# Fitting a nanobody to the surface of YafJ

The patch that this nanobody covers on YafJ, a glutamine amidotransferase from Pseudomonadota, is made of beta strands, one side of a helix and nearby loops. It mixes hydrophobic side chains with polar groups and backbone atoms available for hydrogen bonding.

Target sequence: MCQLLAMNSSKPAALGFSFAGFAERGGRTDEHRDGWGIAYHSGSGCTLLTDHLAAIDSPLAAQVQQHPVKAKNIVAHIRKATQGRIAPENTHPFARELWGKTWSFAHNGDLKTWRAPANAHYQASGDTDSEQAFCHLLARLRTQFPAGEPARAALRAAIAEVAKDIAAHGTFNFILSDGELLFAHCSTHLHYVIREYPFSVAQLIDCERSIDFRQHNHLDDRIAVIATHPLTQNEDWLAFAPGELKLFAGGTLLPANDAAPQGVYIQISY

Starting nanobody: EVQLVESGGGVVQPGGSLRLSCVASRIFNSNSVFAWYRQTPGNQRDWLATILLADYTFYADSVKGRFTVSRDNAKNTVYLQMNSLRPEDTALYYCRDDQHQYWGQGTLVTVSS

Here is the predicted structure of the unmutated complex.
Amino acid sequence: MCQLLAMNSSKPAALGFSFAGFAERGGRTDEHRDGWGIAYHSGSGCTLLTDHLAAIDSPLAAQVQQHPVKAKNIVAHIRKATQGRIAPENTHPFARELWGKTWSFAHNGDLKTWRAPANAHYQASGDTDSEQAFCHLLARLRTQFPAGEPARAALRAAIAEVAKDIAAHGTFNFILSDGELLFAHCSTHLHYVIREYPFSVAQLIDCERSIDFRQHNHLDDRIAVIATHPLTQNEDWLAFAPGELKLFAGGTLLPANDAAPQGVYIQISY
Amino acid sequence: EVQLVESGGGVVQPGGSLRLSCVASRIFNSNSVFAWYRQTPGNQRDWLATILLADYTFYADSVKGRFTVSRDNAKNTVYLQMNSLRPEDTALYYCRDDQHQYWGQGTLVTVSS
Repeated sequence: MCQLLAMNSSKPAALGFSFAGFAERGGRTDEHRDGWGIAYHSGSGCTLLTDHLAAIDSPLAAQVQQHPVKAKNIVAHIRKATQGRIAPENTHPFARELWGKTWSFAHNGDLKTWRAPANAHYQASGDTDSEQAFCHLLARLRTQFPAGEPARAALRAAIAEVAKDIAAHGTFNFILSDGELLFAHCSTHLHYVIREYPFSVAQLIDCERSIDFRQHNHLDDRIAVIATHPLTQNEDWLAFAPGELKLFAGGTLLPANDAAPQGVYIQISY
Repeated sequence: EVQLVESGGGVVQPGGSLRLSCVASRIFNSNSVFAWYRQTPGNQRDWLATILLADYTFYADSVKGRFTVSRDNAKNTVYLQMNSLRPEDTALYYCRDDQHQYWGQGTLVTVSS
């Protein structure tokens, strides 16, 4: 299965440290060798970098780690192909326009024989189940809200309903962002951490790198990092429950009435 | 049909400079991503430089400090300024658009005395 990495931040922030650990799973600490991609949300649009090379072999991935491209929402993916050819058009994240802004999407899982119903608005460019699911999700939102983007609560409920429908057919862990909001849905494995004052030193699990966030952040910075599996040894990663949809904005987890904090530490492996 | 046309290649002495241009048939926007590659006979194309968002440029270690990528959105053109050229920079140089969908025809750079 693929792996996901995402960030939702109060201010534009870089994800190079976390991406460095994540990229190690793209061929050294794990088997995700079938390409990688990263989306940076900027304004109402989205900038995608993708590579068919394994992340550990990609000079472009090395530059992403070293250079601080900053954004409020970043979505990244390392691929272990289950459906679709190894080709640029099948590399996550995917991006499409809805309500005057670009949405990005990355999926970890296998939807088996499920195929999206045809729709008039969004056509898959490649042959992955993931792109079909993304196109279907946006078509459902557009049809349900023909007057335009609804209030946040209605949007969250609609996305949760589509996620439940698709997840009935297989594994549907995903990240979805519009450049301000970040939705994260868990079927099997998904974790998050909130980096905020007091900041600390973090160590990567997948390589011998550390960072002192106390030297890189201001007191009012808030950064949510979401990953399939925890990336650091000494941060308090929290697990999603299967079937759970969480919404992040401004670097924080937004409450639902039933979204009380769960577990404090993660010892999960797969 | 989307076309990319590279130009500016030629013969130059070691230590010299060249500026390559790539004109695209599609309109650029602020989220467009372009890259430069080069290829020697019998080898795969090597990534050299990428430009995304006006403020960010990425370079391969072999060219960092010598090559500069830039763009002019009004002209739908991407540039590669190559300085301090070496014989090992001799190659066919290609530009590519942001989804790796299209390659130009290439422009030949020869660095020899």

Every structure and outcome here comes from computation, with no affinity measured. Residues are numbered sequentially along each chain, not by an antibody scheme.

Of the nanobody's three binding loops, CDR1 initially meets the target strand around Thr47, while CDR2 reaches from that strand to the target's Leu60 in the helix and Val69 in a loop. The nanobody's framework Trp47 also rests against the helix. Each mutant is made from, and compared with, the best design so far, called the incumbent.

## CDR1 and CDR2 across strand and helix

What does V33L in CDR1 do? It is predicted to weaken binding greatly, and the starting design stays. The nanobody's Val33 sits against the target's Thr47, whereas the leucine version cannot be placed reliably on the target. Leucine is just one carbon larger, so space here may be tight.

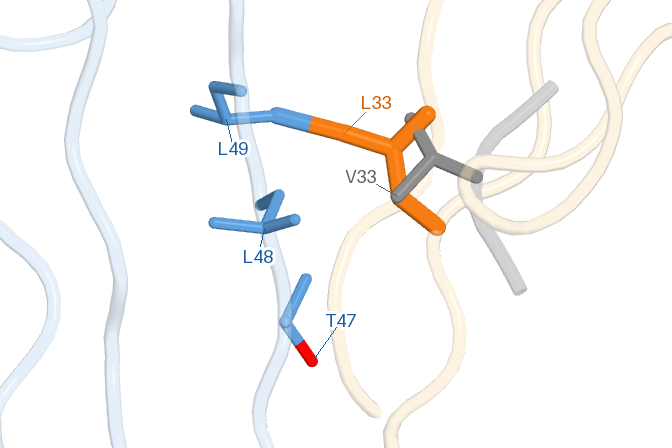
V33L beside the target's Thr47, Leu48 and Leu49, with the old side chain gray, the new one orange and target residues blue. These views use one predicted model apiece and draw its polar contacts as dashes; the text counts only contacts that most of the models share.

How does L53I/Y59F in CDR2 fare? Predicted affinity is much lower, and neither mutation is kept. The nanobody's Leu53 touches the target's Thr47, and its Tyr59 makes a backbone hydrogen bond to the target's Gln63. The mutant has no dependable modelled position. Phenylalanine retains that backbone, which casts some suspicion on isoleucine's different branching, but the two effects cannot be separated.

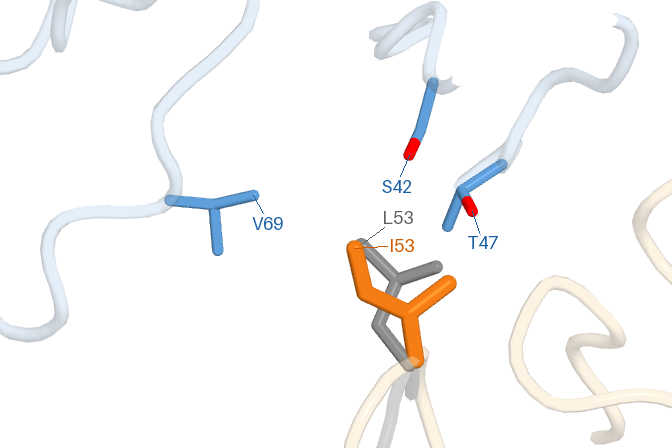
L53I with the target's Ser42, Thr47 and Val69.

What about L52S/Y56G, also in CDR2? This pair is expected to hurt badly and is dropped. The nanobody's Leu52 nestles among the target's Tyr40, Thr47 and Leu49, while its Tyr56 lies on the target's Val69 and hydrogen-bonds to the backbone of Lys70. Serine and glycine offer far less hydrophobic surface, which may be why no convincing complex emerges.

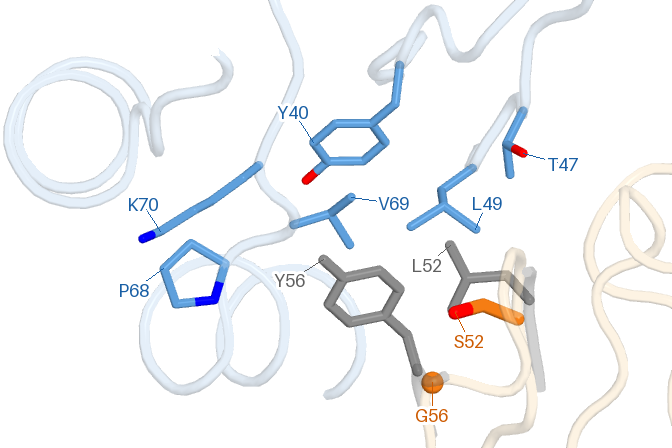
L52S/Y56G with the target's Tyr40, Thr47, Leu49, Pro68, Val69 and Lys70.

What follows from F58V, further along CDR2? The predicted effect is strongly negative, so phenylalanine stays. Its ring spans the target's Leu49, Leu60, Gln63, His67 and Val69, linking strand, helix and loop. Valine is probably too short to bridge them, though the mutant's placement is too uncertain to read contacts from.

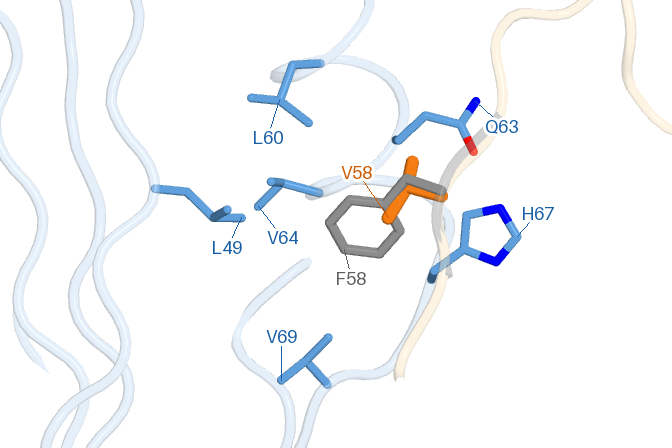
F58V laid onto the earlier design's pose, with the target's Leu49, Leu60, Gln63, Val64, His67 and Val69.

How does the design respond to S30D in CDR1? It is predicted to bind more tightly, and this mutant becomes the incumbent. Serine has no consistent contact with the target, and aspartate only grazes the target's Thr47. So light a touch does not explain the gain.

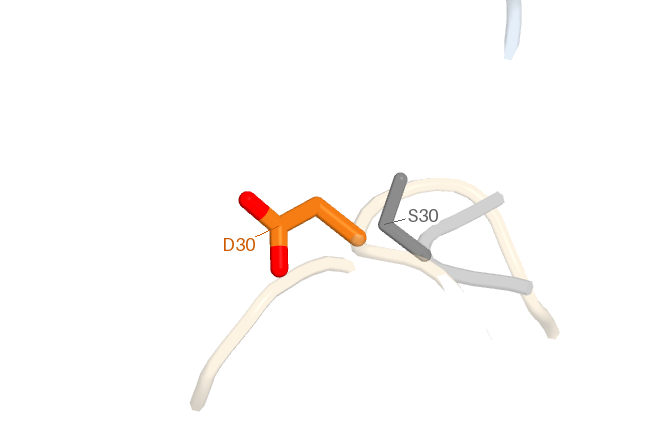
S30D, with no target residue close enough to be drawn.

## Along CDR3

What does Q101N do? Predicted affinity is essentially unchanged, so glutamine stays. It rests on the target's Pro88, which asparagine, one methylene shorter, only brushes. Close contact there appears to matter little in this design.

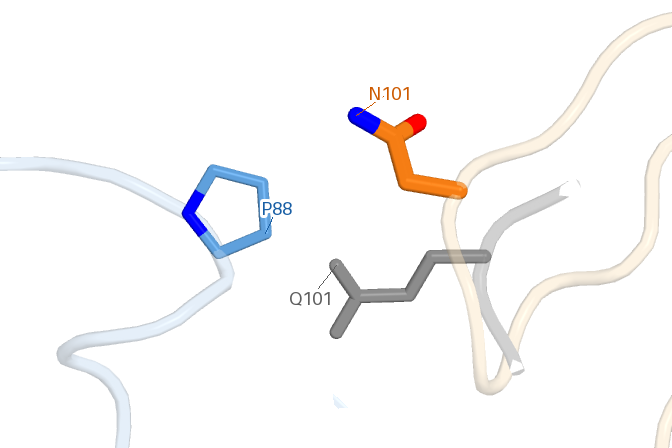
Q101N with the target's Pro88.

And D98F, in the same loop? It is predicted to weaken binding sharply and is set aside. Aspartate has no lasting partner on the target, and the phenylalanine mutant yields no trustworthy arrangement. The contacts offer no explanation, although a bulky ring may be hard to accommodate in this incumbent.

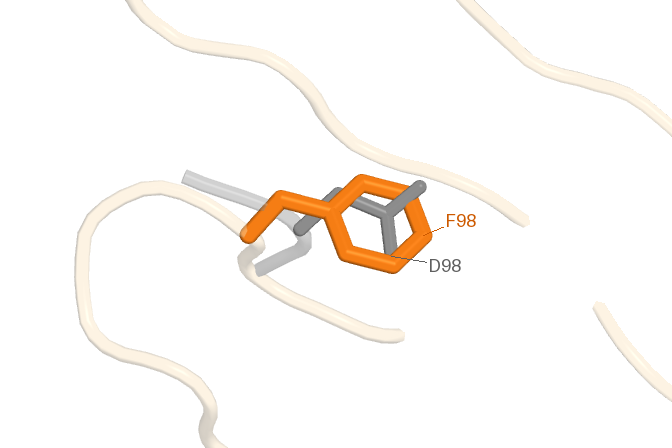
D98F laid onto the earlier design's pose, with no target residue close enough to be drawn.

## Around the target's Thr47 and Leu49

What happens with V33A/Y56I, spanning CDR1 and CDR2? Predicted affinity is much higher, and both mutations join S30D in the incumbent. Where valine leans on the target's Thr47 alone, alanine lightly touches Thr47, Leu48 and Leu49. Isoleucine keeps tyrosine's contact with the target's Val69 but gives up the hydrogen bond to Lys70. A smaller residue at position 33 may let the strand settle closer, which would fit the V33L result, but neither mutation is tested alone.

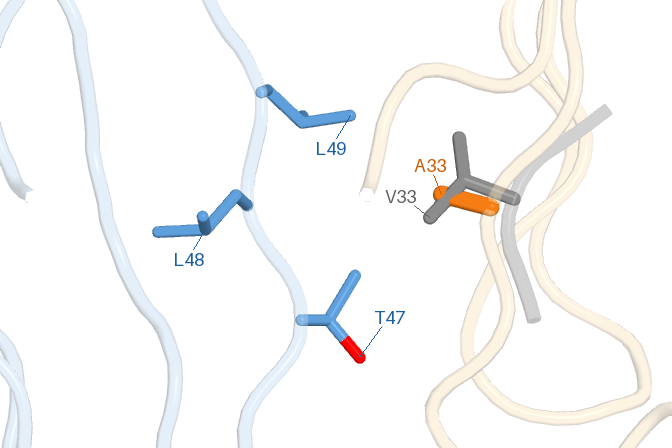
V33A with the target's Thr47, Leu48 and Leu49.

How does L53K in CDR2 compare? It is expected to hurt, and leucine is retained. Lysine trades leucine's contact with the target's Thr47 for contact and a hydrogen bond with Ser42. The nanobody's Asn31 and Asp98 gain contacts too, but its Leu52 leaves the target's Tyr40 and Thr47, and its Ile56 leaves the target's Val69. The new interactions apparently cannot repay the lost hydrophobic packing.

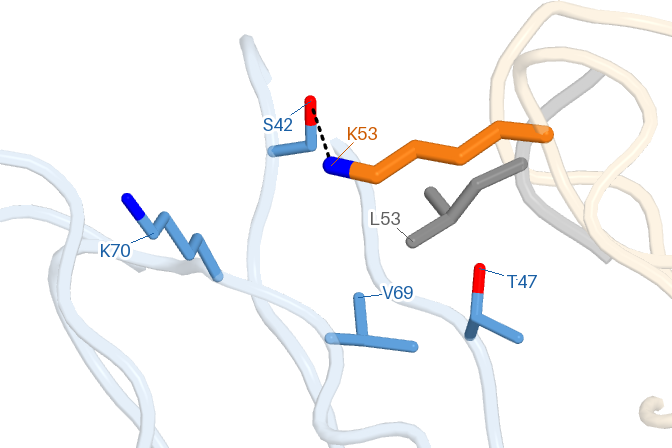
L53K with the target's Ser42, Thr47, Val69 and Lys70.

What does D98F do in the present incumbent? It is predicted to strengthen binding and is carried forward. Aspartate only skims the target's Leu48 and Leu49, while phenylalanine settles against both and reaches Leu60, a natural match of ring and leucines. Nearby, the nanobody's Gln101 loses hydrogen bonds to the backbone of the target's Pro88 and Glu89, and lies against Glu89 instead. Only V33A/Y56I separates this mutant from the earlier D98F, so that pair may create a fit with room for the ring.

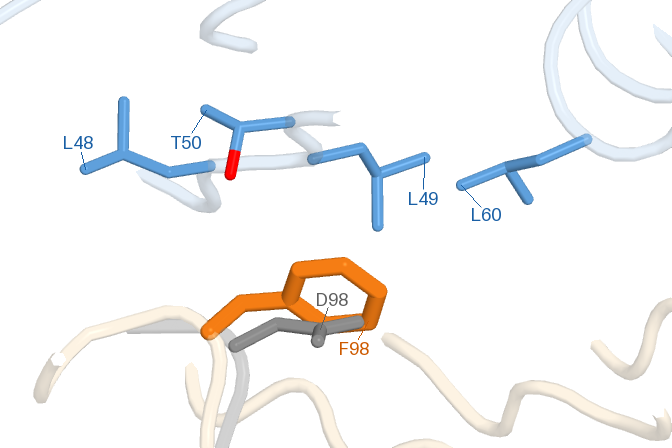
D98F with the target's Leu48, Leu49, Thr50 and Leu60.

What comes of A54G in CDR2? The predicted effect is neutral, and alanine stays. Neither residue engages the target consistently. The nanobody's neighbouring Leu53 picks up contact with the target's Thr47, without evident benefit.

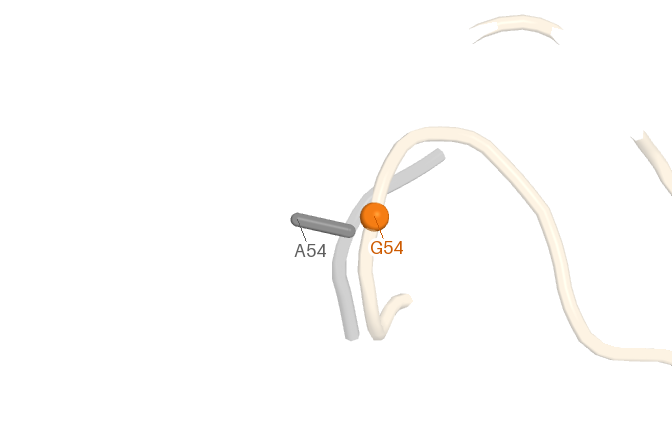
A54G, with no target residue near enough to be shown.

## The leucine patch and its borders

How does Y59N/F98I, in CDR2 and CDR3, fare? It is predicted to bind far more weakly and is discarded. Asparagine makes a backbone hydrogen bond to the target's Gln63, which tyrosine now hardly reaches, and the nanobody's Phe58 gains contact with the target's Leu49. Isoleucine, however, holds only Leu49, losing the ring's contacts with Leu48 and Leu60. Poorer coverage of the leucines is a plausible cause, though Y59N may contribute.

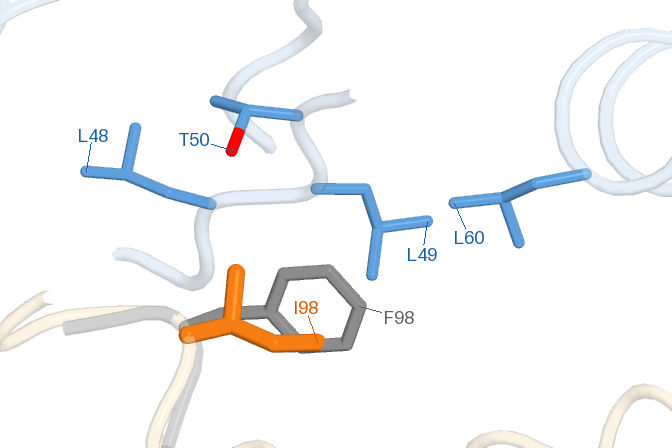
F98I with the target's Leu48, Leu49, Thr50 and Leu60.

What about S32D/Q101N, in CDR1 and CDR3? The pair is expected to help and enters the incumbent. Position 32 makes no regular target contact before or after, while asparagine keeps glutamine's contact with the target's Pro88 but not Glu89. The target's Thr47 regains contact with the nanobody's Leu53 and loses a hydrogen bond to its Asn31. These shifts do not clearly explain the gain, and since Q101N was tested alone only in a different incumbent, S32D cannot take sole credit.

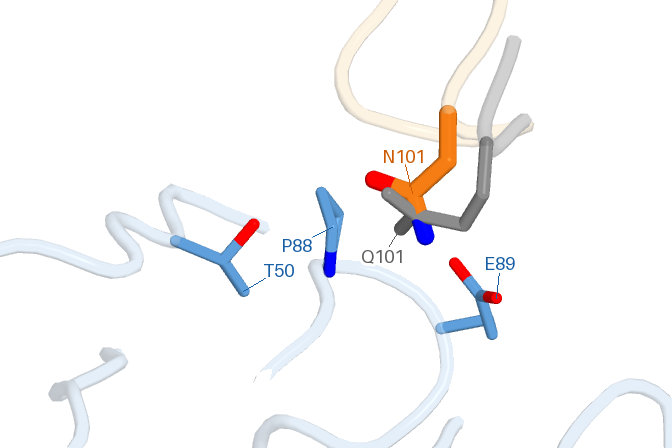
Q101N with the target's Thr50, Pro88 and Glu89.

What does T50I at the start of CDR2 do? Predicted affinity is lower, so threonine stays. It just reaches the target's Leu49 and Leu60, whereas isoleucine presses against both, and the nanobody's Phe58 loses its contact with Leu60. The larger side chain may be competing with its neighbour for the same surface.

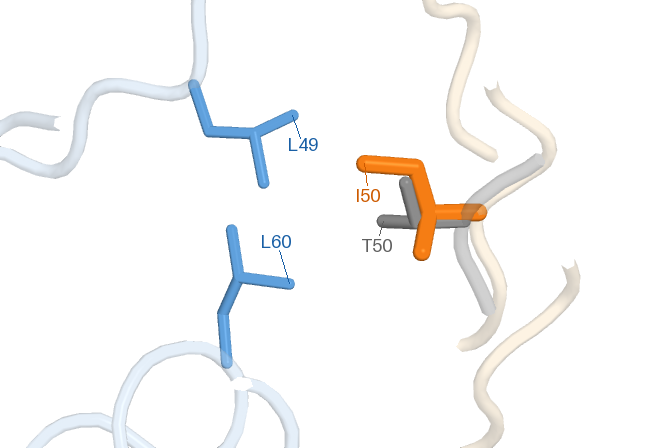
T50I with the target's Leu49 and Leu60.

## The whole interface

The best design carries S30D/S32D/V33A/Y56I/D98F/Q101N. It is predicted to bind much more tightly than the starting nanobody, and its interface is modelled with confidence.

Final nanobody: EVQLVESGGGVVQPGGSLRLSCVASRIFNDNDAFAWYRQTPGNQRDWLATILLADITFYADSVKGRFTVSRDNAKNTVYLQMNSLRPEDTALYYCRDFQHNYWGQGTLVTVSS

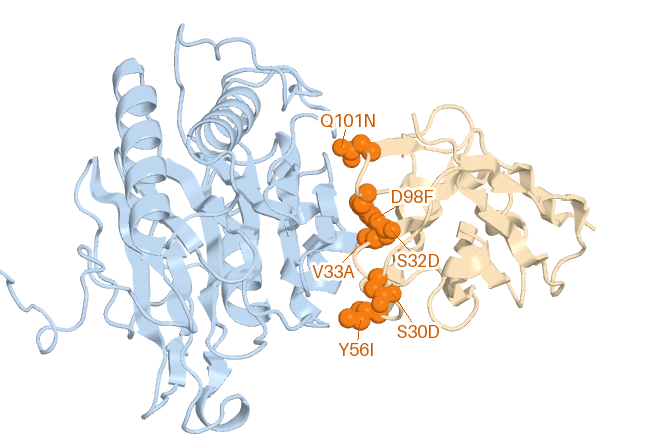
The final complex, with the target pale blue, the nanobody pale orange and side chains that differ from the start as orange spheres.

The predictions favor aromatic cover for the target's leucines and helix. The nanobody's Phe98 meets the target's Leu49 and Leu60, while its Phe58 and Trp47 both meet Leu60 and Gln63. Aliphatic side chains extend that cover, with the nanobody's Leu52 and Leu53 at the target's Thr47 and its Ile56 at Val69. The nanobody's Asn31, Arg96 and Gln99 add hydrogen bonds along the target's strands, though none is tested by mutation.

Around this core, the predictions favor small alanine at nanobody position 33, paired with isoleucine at 56, and accept Phe98 only once that pair is present. Aspartates at 30 and 32 and asparagine at 101 also belong to the favored design, for unclear reasons. The changes to avoid are extra bulk at 33 or 50, lysine at 53 and valine at 58, along with the pairs L53I/Y59F, L52S/Y56G and Y59N/F98I.